A nanobody against the ThiamineS protein of Hirschia

The target is a small ThiamineS protein from Hirschia, or possibly one domain of it: MTTILFFGKISDVIGSQITYKFSDSSLNVGQLRSQLSTIHECPELNDLTIRVSVNDELVAETDMVKPIDTIAFLSPFSGG

The starting design is a nanobody of 122 residues: QVQLQESGGGSVQAGGSLTLSCAASGYTDSIYLMGWFRQAPGKENEGVAAILLRIGWATYADSVKGRFTISRDNAKDTVYLRMNSLKPEDTAIYYCASANHFKFTADAVDYWGQGTQVTVSS

Computed backbone of the complex, before any changes:
């Protein structure tokens, strides 16, 4: 089980963190985004202005992720 | 434990600029994010800007986008809020805040500064 973190507006929809069970050893960021969007009924997550960090580095959609990685989805926080 | 020290507040005419600083001390390696909240008289705390210290990714409230810039100097454990094109509506006490986690709401902040007054006169 892997903890995935959510910052900003998206956390109002999906929460500030979730647990996720990786079922595929060849998962990239784009696939993870799509799976989380479906599983948590959160189509907002498919907005690519929501950036992703892996182990404290901003990553591309084609970069691979592993269960041991620290993964975060980064959205702007809600306006005032 | 972490201590936060703000500086740089003051009075300025509308359209002017100020830069706030917040220096962190203590167990600063534990800090995930730093940022600024503000409270105007009779209003609730609102988030202004936040920065993730390790990656430098920053975010802003809609009311300040394009006018305010948050930045970091990790060598000094300090963040800055450069405030341009100030409006009377920006008048508030500005609080530096830090969190050892990934949540930036007033009720989830781990450490607060003492606050610094910013007054923008028309």
């Amino acid at each position: 089980m892997t903890t995935i973190l959510f910052f900003g507006k998206i956390s109002d929809v999906i929460g500030s963190q979730i647990t996720y069970k990786f079922s595929d050893s060849s998962l990239n960021v784009g696939q993870l985004r799509s799976q989380l969007s479906t599983i948590h009924e959160c189509p907002e997550l498919n907005d690519l202005t929501i950036r992703v960090s892996v182990n404290d580095e901003l990553v591309a959609e084609t970069d691979m992720v592993k269960p041991i990685d620290t993964i975060a989805f980064l959205s702007p926080f809600s306006g005032g | 434990q972490v201590q936060l020290q703000e500086s740089g507040g003051g009075s300025v005419q509308a359209g002017g600029s100020l830069t706030l600083s917040c220096a962190a001390s203590g167990y600063t390696d534990s800090i995930y994010l730093m940022g600024w909240f503000r409270q105007a008289p009779g209003k609730e705390n609102e988030g202004v800007a936040a920065i993730l210290l390790r990656i430098g990714w920053a975010t802003y409230a809609d009311s300040v986008k394009g006018r305010f810039t948050i930045s970091r100097d990790n060598a000094k454990d300090t963040v800055y809020l450069r405030m341009n094109s100030l409006k009377p509506e920006d008048t508030a006490i500005y609080y530096c805040a830090s969190a050892n986690h990934f949540k930036f709401t007033a009720d989830a902040v781990d450490y607060w500064g003492q606050g610094t007054q910013v007054t923008v006169s028309s």

Residues are numbered sequentially along each chain, not by an antibody scheme. All structures are computed predictions, and every outcome comes from scoring their interfaces rather than from measurement.

The starting nanobody sits on a largely hydrophobic surface formed by target strands and the loop after them. In CDR1, L33 rests on target F7. In CDR2, A50 and T59 meet target F77, L52 and I55 lie against target L74, and W57 covers target F7, L74 and S75. In CDR3, F102 lies across target L5, F6, F7 and L74. Two polar links add to this: binder R54 forms a salt bridge with target D56, and binder T59 hydrogen-bonds to the backbone of target F77. All substitutions below are in the binder.

Trial 1. R54→S and F104→L replace the CDR2 arginine paired with target D56 and a CDR3 ring that grazes target F7. Predicted binding is reduced relative to the starting design. The variant has no reliable modelled placement, so its contacts are unknown. Serine lacks the charge and reach to pair with the aspartate, a plausible cost, though the lost ring may also matter.

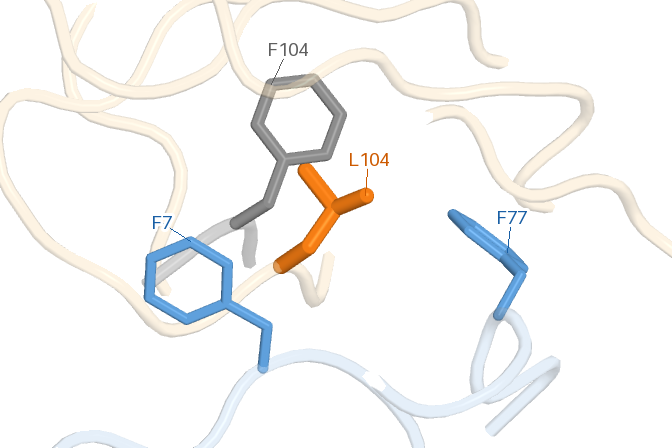
F104→L near target F7 and F77, with the old side chain gray, the new one orange and target residues blue. Only one of the repeated predictions is pictured each time, with dashes for its possible hydrogen bonds; the text follows the consensus of the predictions, so the two can differ.

Trial 2. L52→F enlarges a side chain touching target L74, R54→E reverses the charge facing target D56, and F102→H puts a polar ring against target L5, F6, F7 and L74. The variant scores below the starting design, and its position on the target is uncertain. Repulsion between glutamate and aspartate is one likely contributor.

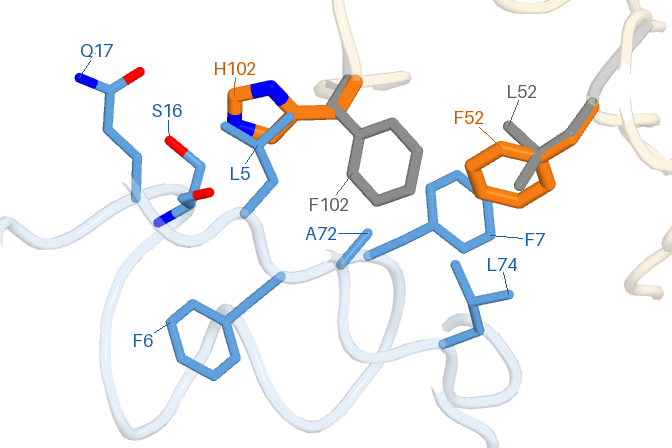
F102→H and L52→F near target L5, F6, F7 and L74, overlaid on the earlier design's pose.

Trial 3. I55→V, T59→S and F102→V each shrink a side chain. I55 touches target D56 and L74, T59 touches target F7 and F77, and F102 spans target L5 to F7 and L74. Predicted binding is greatly improved, and all three substitutions are carried forward. V55 now meets target S53, D56 and L58, while S59 keeps the hydrogen bond to the F77 backbone. V102 lies against target L5, F6 and S16, and binder Y32 gains contact with L5. Less bulk may let the loops settle more closely, though no single substitution can take the credit.

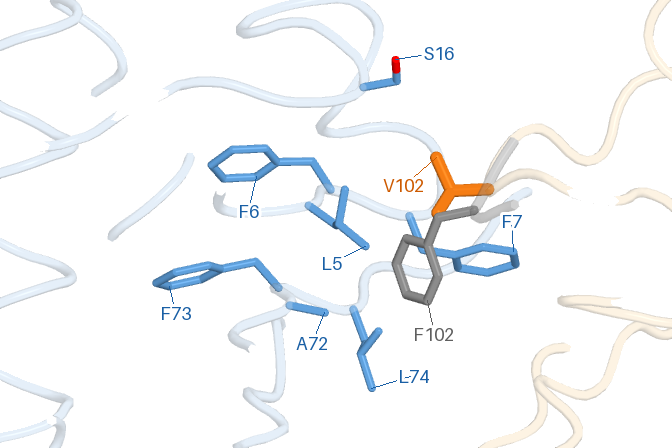
F102→V among target L5, F6, F7, S16 and L74.

Trial 4. A50→G removes a methyl group touching target F77, R54→L removes the charge paired with target D56, and V102→Y places a large ring by target L5, F6 and S16. This variant is predicted to bind much more weakly than the best design so far. No dependable complex emerges. Tyrosine may restore unwelcome bulk at 102, while leucine offers the aspartate no polar partner.

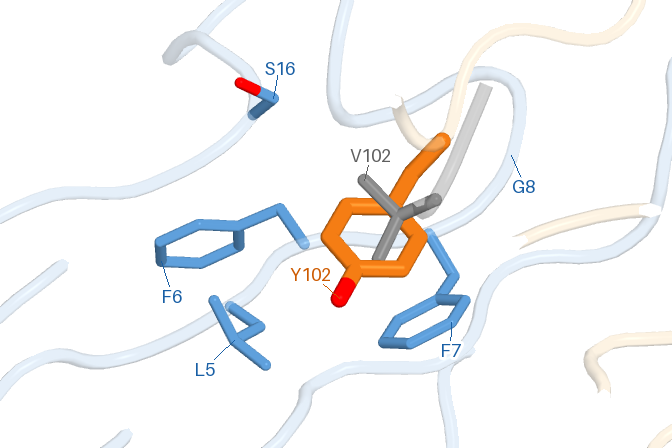
V102→Y beside target L5, F6, F7, G8 and S16.

Trial 5. L33→G and F104→L alter two residues that touch target F7, with F104 now also meeting target F77. The result scores far below the best design so far, and its binding geometry is unresolved. Glycine removes the whole side chain and leucine loses the flat face of a ring, so both probably leave the target's phenylalanines less well covered.

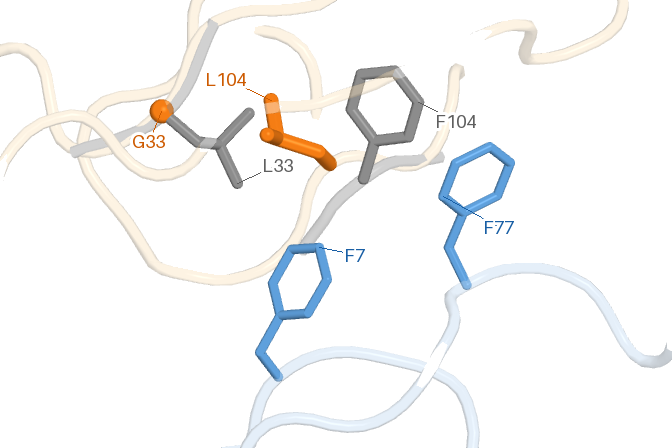
F104→L and L33→G near target F7 and F77, overlaid on the earlier design's pose.

Trial 6. L52→R puts a charge where leucine now touches target F7, and F104→Y adds a hydroxyl to the ring against target F7 and F77. Predicted binding is sharply reduced, with no trustworthy arrangement of the two proteins. Either polar group could be costly to bury in this hydrophobic patch.

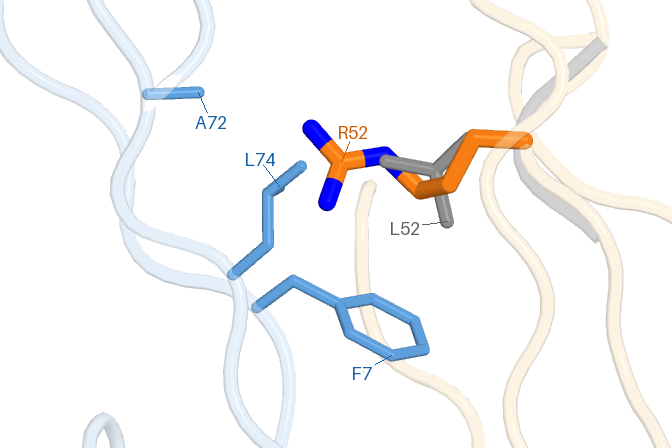
L52→R near target F7, A72 and L74, overlaid on the earlier design's pose.

Trial 7. Y32→N, A50→F and V102→T change the residues touching, respectively, target L5, target F77, and target L5, F6 and S16. The variant scores below the best design so far. N32 meets target F7, and F50 stays on F77. T102 hydrogen-bonds to the backbone of target F6 and makes a backbone-to-backbone bond with G8, while binder K103 gains a salt bridge to target D12. However, binder W57 and F104 both lose F7. The new polar links apparently fail to offset the altered packing, perhaps because the ring at 50 shifts its neighbours.

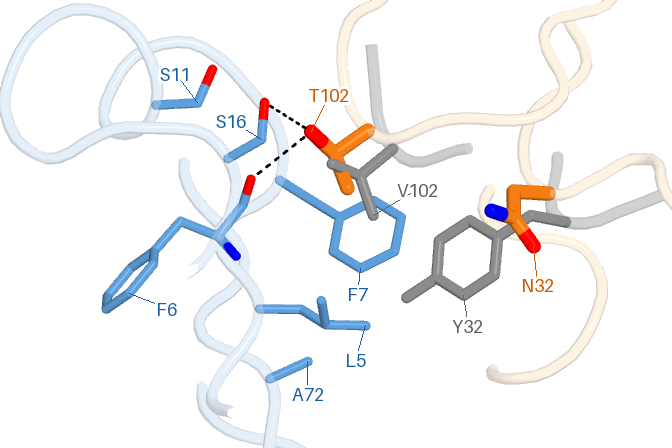
V102→T and Y32→N near target L5, F6, F7 and S16.

Trial 8. L33→F and V102→L enlarge the side chains resting on target F7 and on target L5, F6 and S16. The pair is predicted to bind far more weakly than the best design so far, and the model cannot place it with confidence. Both replacements remain hydrophobic, so size or shape is the likelier problem.

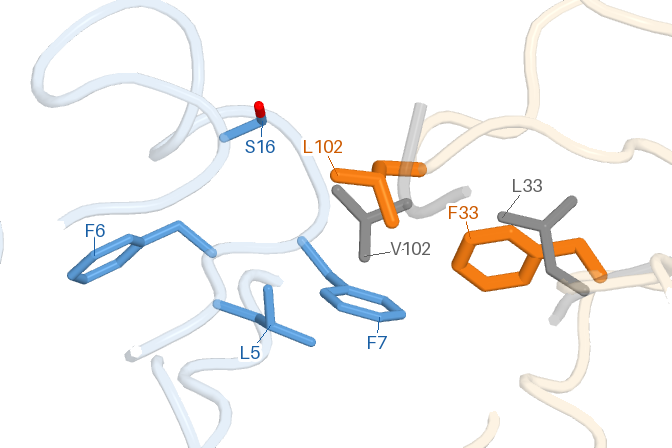
V102→L and L33→F near target L5, F6, F7 and S16.

Trial 9. Y32→D puts an acid by target L5, R54→A removes the partner of target D56, and F104→Y adds a hydroxyl near target F7 and F77. Predicted binding is greatly reduced, and the new contacts cannot be read reliably. Losing a complementary charge while making hydrophobic contacts more polar could explain the drop.

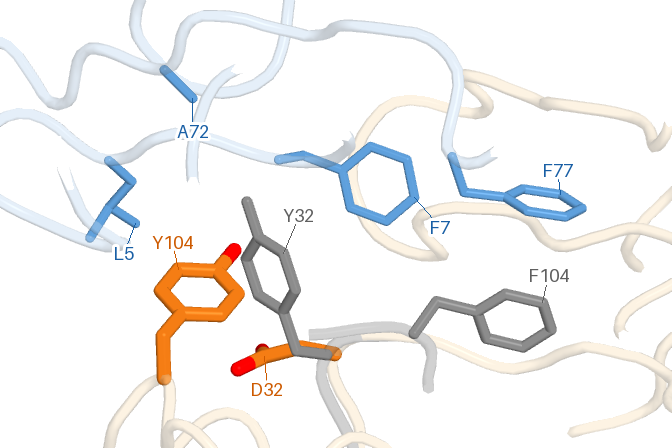
F104→Y and Y32→D near target L5, F7 and F77, overlaid on the earlier design's pose.

Trial 10. A50→Y, L52→M and F104→Y change side chains that touch target F77, target F7 and both rings, respectively. This combination scores far below the best design so far, without a convincing bound orientation. Tyrosine is much larger than alanine, so crowding around F77 is a reasonable suspicion.

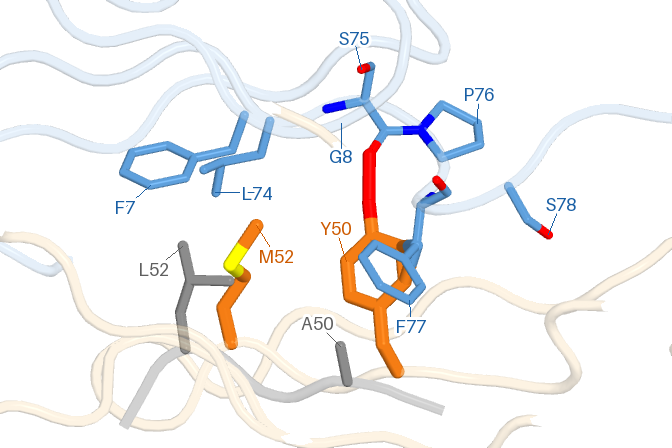
A50→Y and L52→M near target F7, L74, P76 and F77.

Trial 11. Y32→R and F104→M exchange the rings on target L5 and on target F7 and F77 for flexible chains. The variant is predicted to bind much more weakly, and how it would dock is unclear. Rigid aromatic faces may cover these hydrophobic residues better than mobile side chains do.

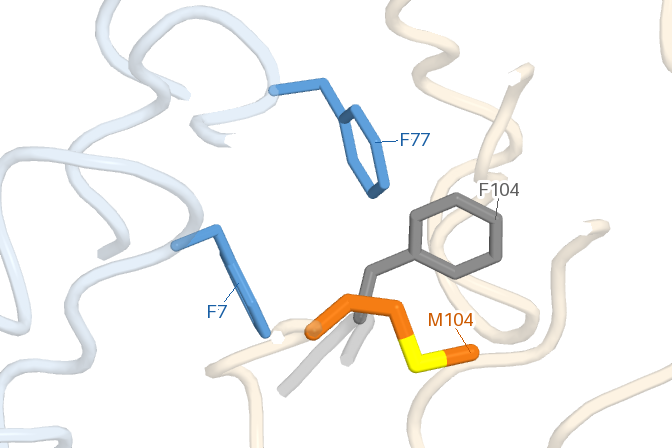
F104→M beside target F7 and F77.

Trial 12. L52→Y adds bulk at target F7, R54→M removes the charge facing target D56, and S59→K replaces the hydroxyl bonded to the backbone of target F77. Predicted binding is strongly reduced, and the complex is poorly defined. The substitutions put both of CDR2's polar links at risk and may crowd the surface between them.

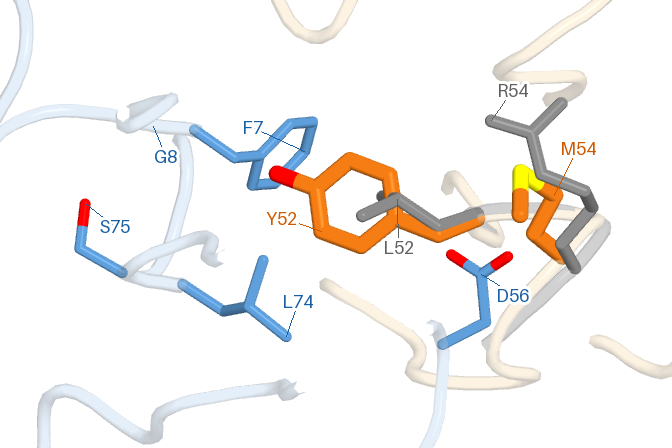
R54→M and L52→Y near target F7, D56 and L74, overlaid on the earlier design's pose.

Trial 13. L52→M, S59→K and V102→L lengthen the side chains at target F7, at target F77, and at target L5, F6 and S16. The design scores far below the best so far and finds no credible seat on the target. Binder R54 is retained, which suggests that its charge cannot make up for a poor fit elsewhere.

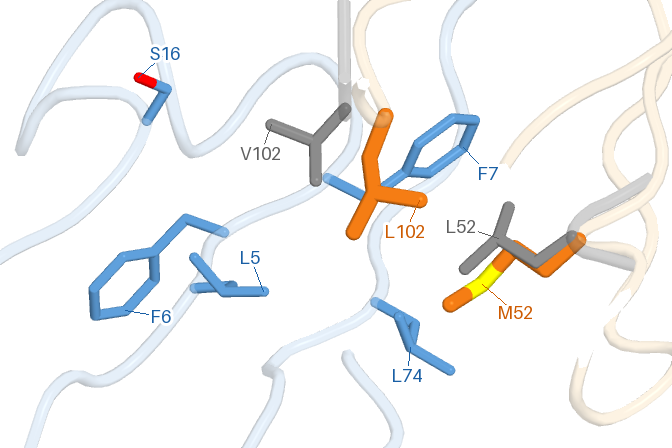
V102→L and L52→M near target L5, F6, F7 and L74, overlaid on the earlier design's pose.

Trial 14. S59→I replaces the serine bonded to the backbone of target F77, and K103→R changes a CDR3 lysine that just brushes target S16. Predicted binding is greatly reduced, with the docking left in doubt. Isoleucine is bulkier and has no hydroxyl, making it the likelier cause, although the arginine is not tested separately.

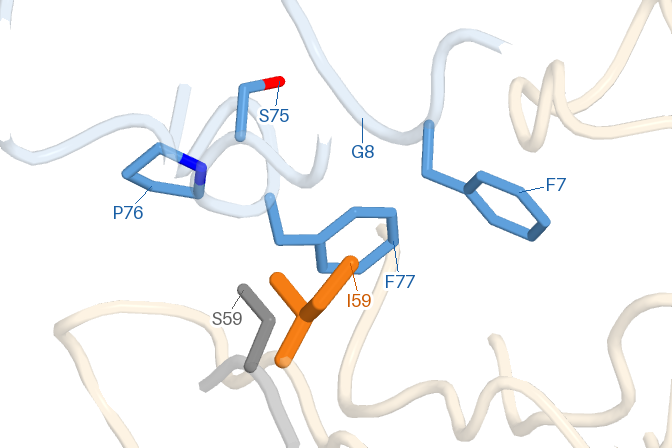
S59→I near target F7, S75, P76 and F77.

Trial 15. W57→F trims the ring covering target F7, L58, L74 and S75, and V102→T adds polarity beside target L5, F6 and S16. The variant is predicted to bind more tightly than the best design so far, and both substitutions are kept. F57 holds target F7, L74 and S75 and trades L58 for R51. T102 touches target L5 and F7 and hydrogen-bonds to the F6 backbone. Binder V55 gains target E57, while binder Y32 loses L5 and F104 loses F7. Threonine plausibly helps by adding a hydrogen bond at nearly the size of valine, which would point to its companions as the burden in trial 7. The smaller ring may contribute too.

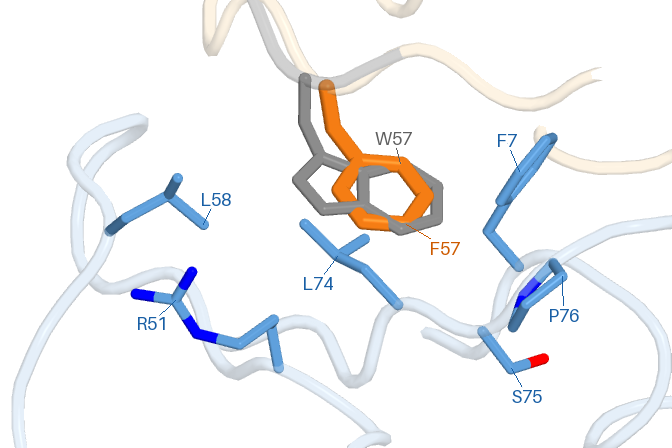
W57→F among target F7, R51, L58, L74 and S75.

Trial 16. L52→V shortens the side chain on target F7 and L74, and R54→K changes the basic group paired with target D56. Predicted binding is essentially unchanged, and neither substitution is adopted here. V52 retains both contacts, while K54 touches D56 without a salt bridge. Binder Y32 gains target L5 and F7, and S59 gains target P76. Binder V55, F57 and T102 lose target E57, F7 and L5, respectively. A nearby positive charge may be enough at 54, or repacking may offset the lost bridge.

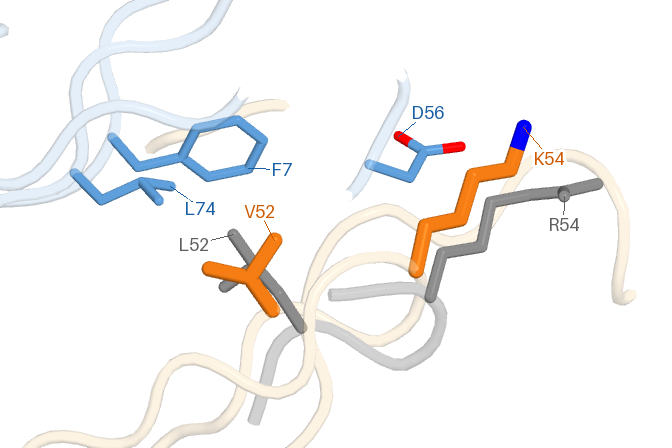
L52→V and R54→K near target F7, D56 and L74.

Trial 17. Y32→L replaces a ring that only skims target L5, A72 and L74, and L33→V shortens its neighbour on target F7. The variant scores far below the best design so far. L32 makes no lasting contact, V33 still touches F7, and binder T102 gains a hydrogen bond to the backbone of target S16. These modest changes do not explain so large a loss.

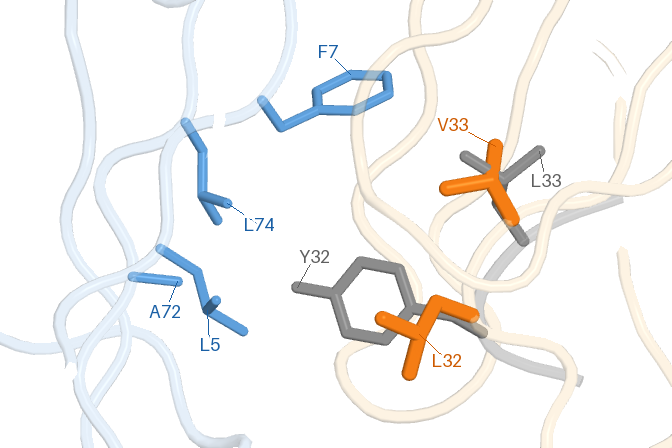
L33→V and Y32→L near target L5, F7, A72 and L74.

Trial 18. L52→V shortens the leucine on target F7 and L74, and H101→G removes a CDR3 side chain that has no persistent target contact. Predicted binding is improved, and both substitutions are carried forward. V52 keeps its partners, and G101 makes no steady contact either. The surrounding shifts match trial 16, including binder Y32 settling on target L5 and F7, so they probably follow from the shared valine. The better outcome could reflect keeping R54, or glycine letting CDR3 bend more easily.

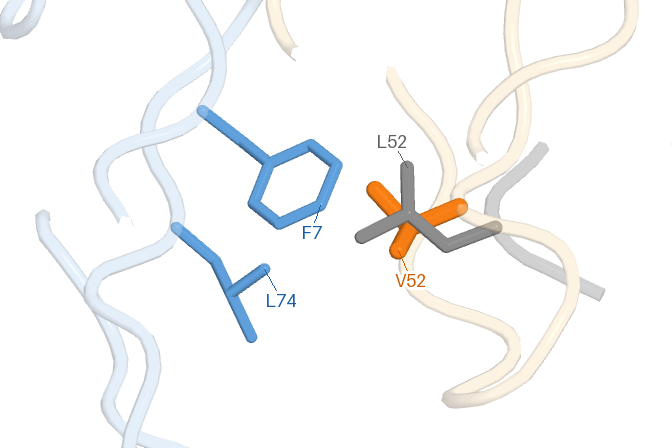
L52→V beside target F7 and L74.

Trial 19. Y32→M replaces the ring on target L5 and F7, and S59→L the serine by target P76 and F77. T102→R replaces a residue now hydrogen-bonded to target F6, G8 and S16. The variant is predicted to bind far more weakly than the best design so far. M32 keeps only F7, and L59 stays in contact but loses the bond to the F77 backbone. R102 retains the backbone bond to G8 but not the bonds to F6 and S16. Binder F57 trades target S75 for L58, and K103 loses target S11. Losing both small hydroxyl side chains is a likely cause.

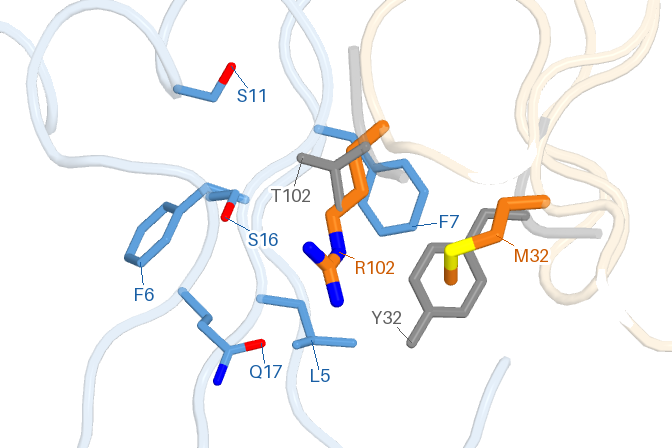
T102→R and Y32→M near target L5, F6, F7 and S16.

The best design overall comes from trial 18 and carries L52→V, I55→V, W57→F, T59→S, H101→G and F102→T. Its modelled interface is confident, and it is predicted to bind much more tightly than the starting design.

Its sequence is: QVQLQESGGGSVQAGGSLTLSCAASGYTDSIYLMGWFRQAPGKENEGVAAIVLRVGFASYADSVKGRFTISRDNAKDTVYLRMNSLKPEDTAIYYCASANGTKFTADAVDYWGQGTQVTVSS

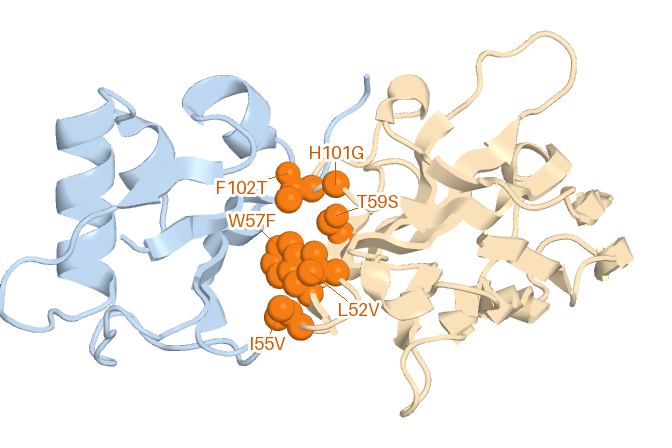
The whole final complex, with the target pale blue, the binder pale orange and side chains that differ from the start as orange spheres.

The predictions favor compact hydrophobic coverage of the target, bordered by well-placed polar groups. Binder Y32, L33 and V52 cover target F7 and its neighbours L5 and L74. Binder A50 and F104 meet target F77, V55 lies by target S53, D56 and L58, and F57 rests on target R51, L74 and S75. Small hydroxyl side chains are favored at 59 and 102, where serine reaches the backbone of target F77 and threonine that of target F6. Position 54 appears to need a positive charge facing target D56, with arginine forming the salt bridge, and binder K103 pairs with target D12.

The predictions disfavor bulky side chains at 50, 59 and 102, anything longer than leucine at 52, a neutral or acidic residue at 54, and the replacements tried for Y32, L33 and F104. Because every trial combines substitutions, these preferences are inferred from recurring patterns. The clearest is that every gain in predicted binding includes a smaller side chain at the interface and leaves a short hydroxyl at 59 and the arginine at 54.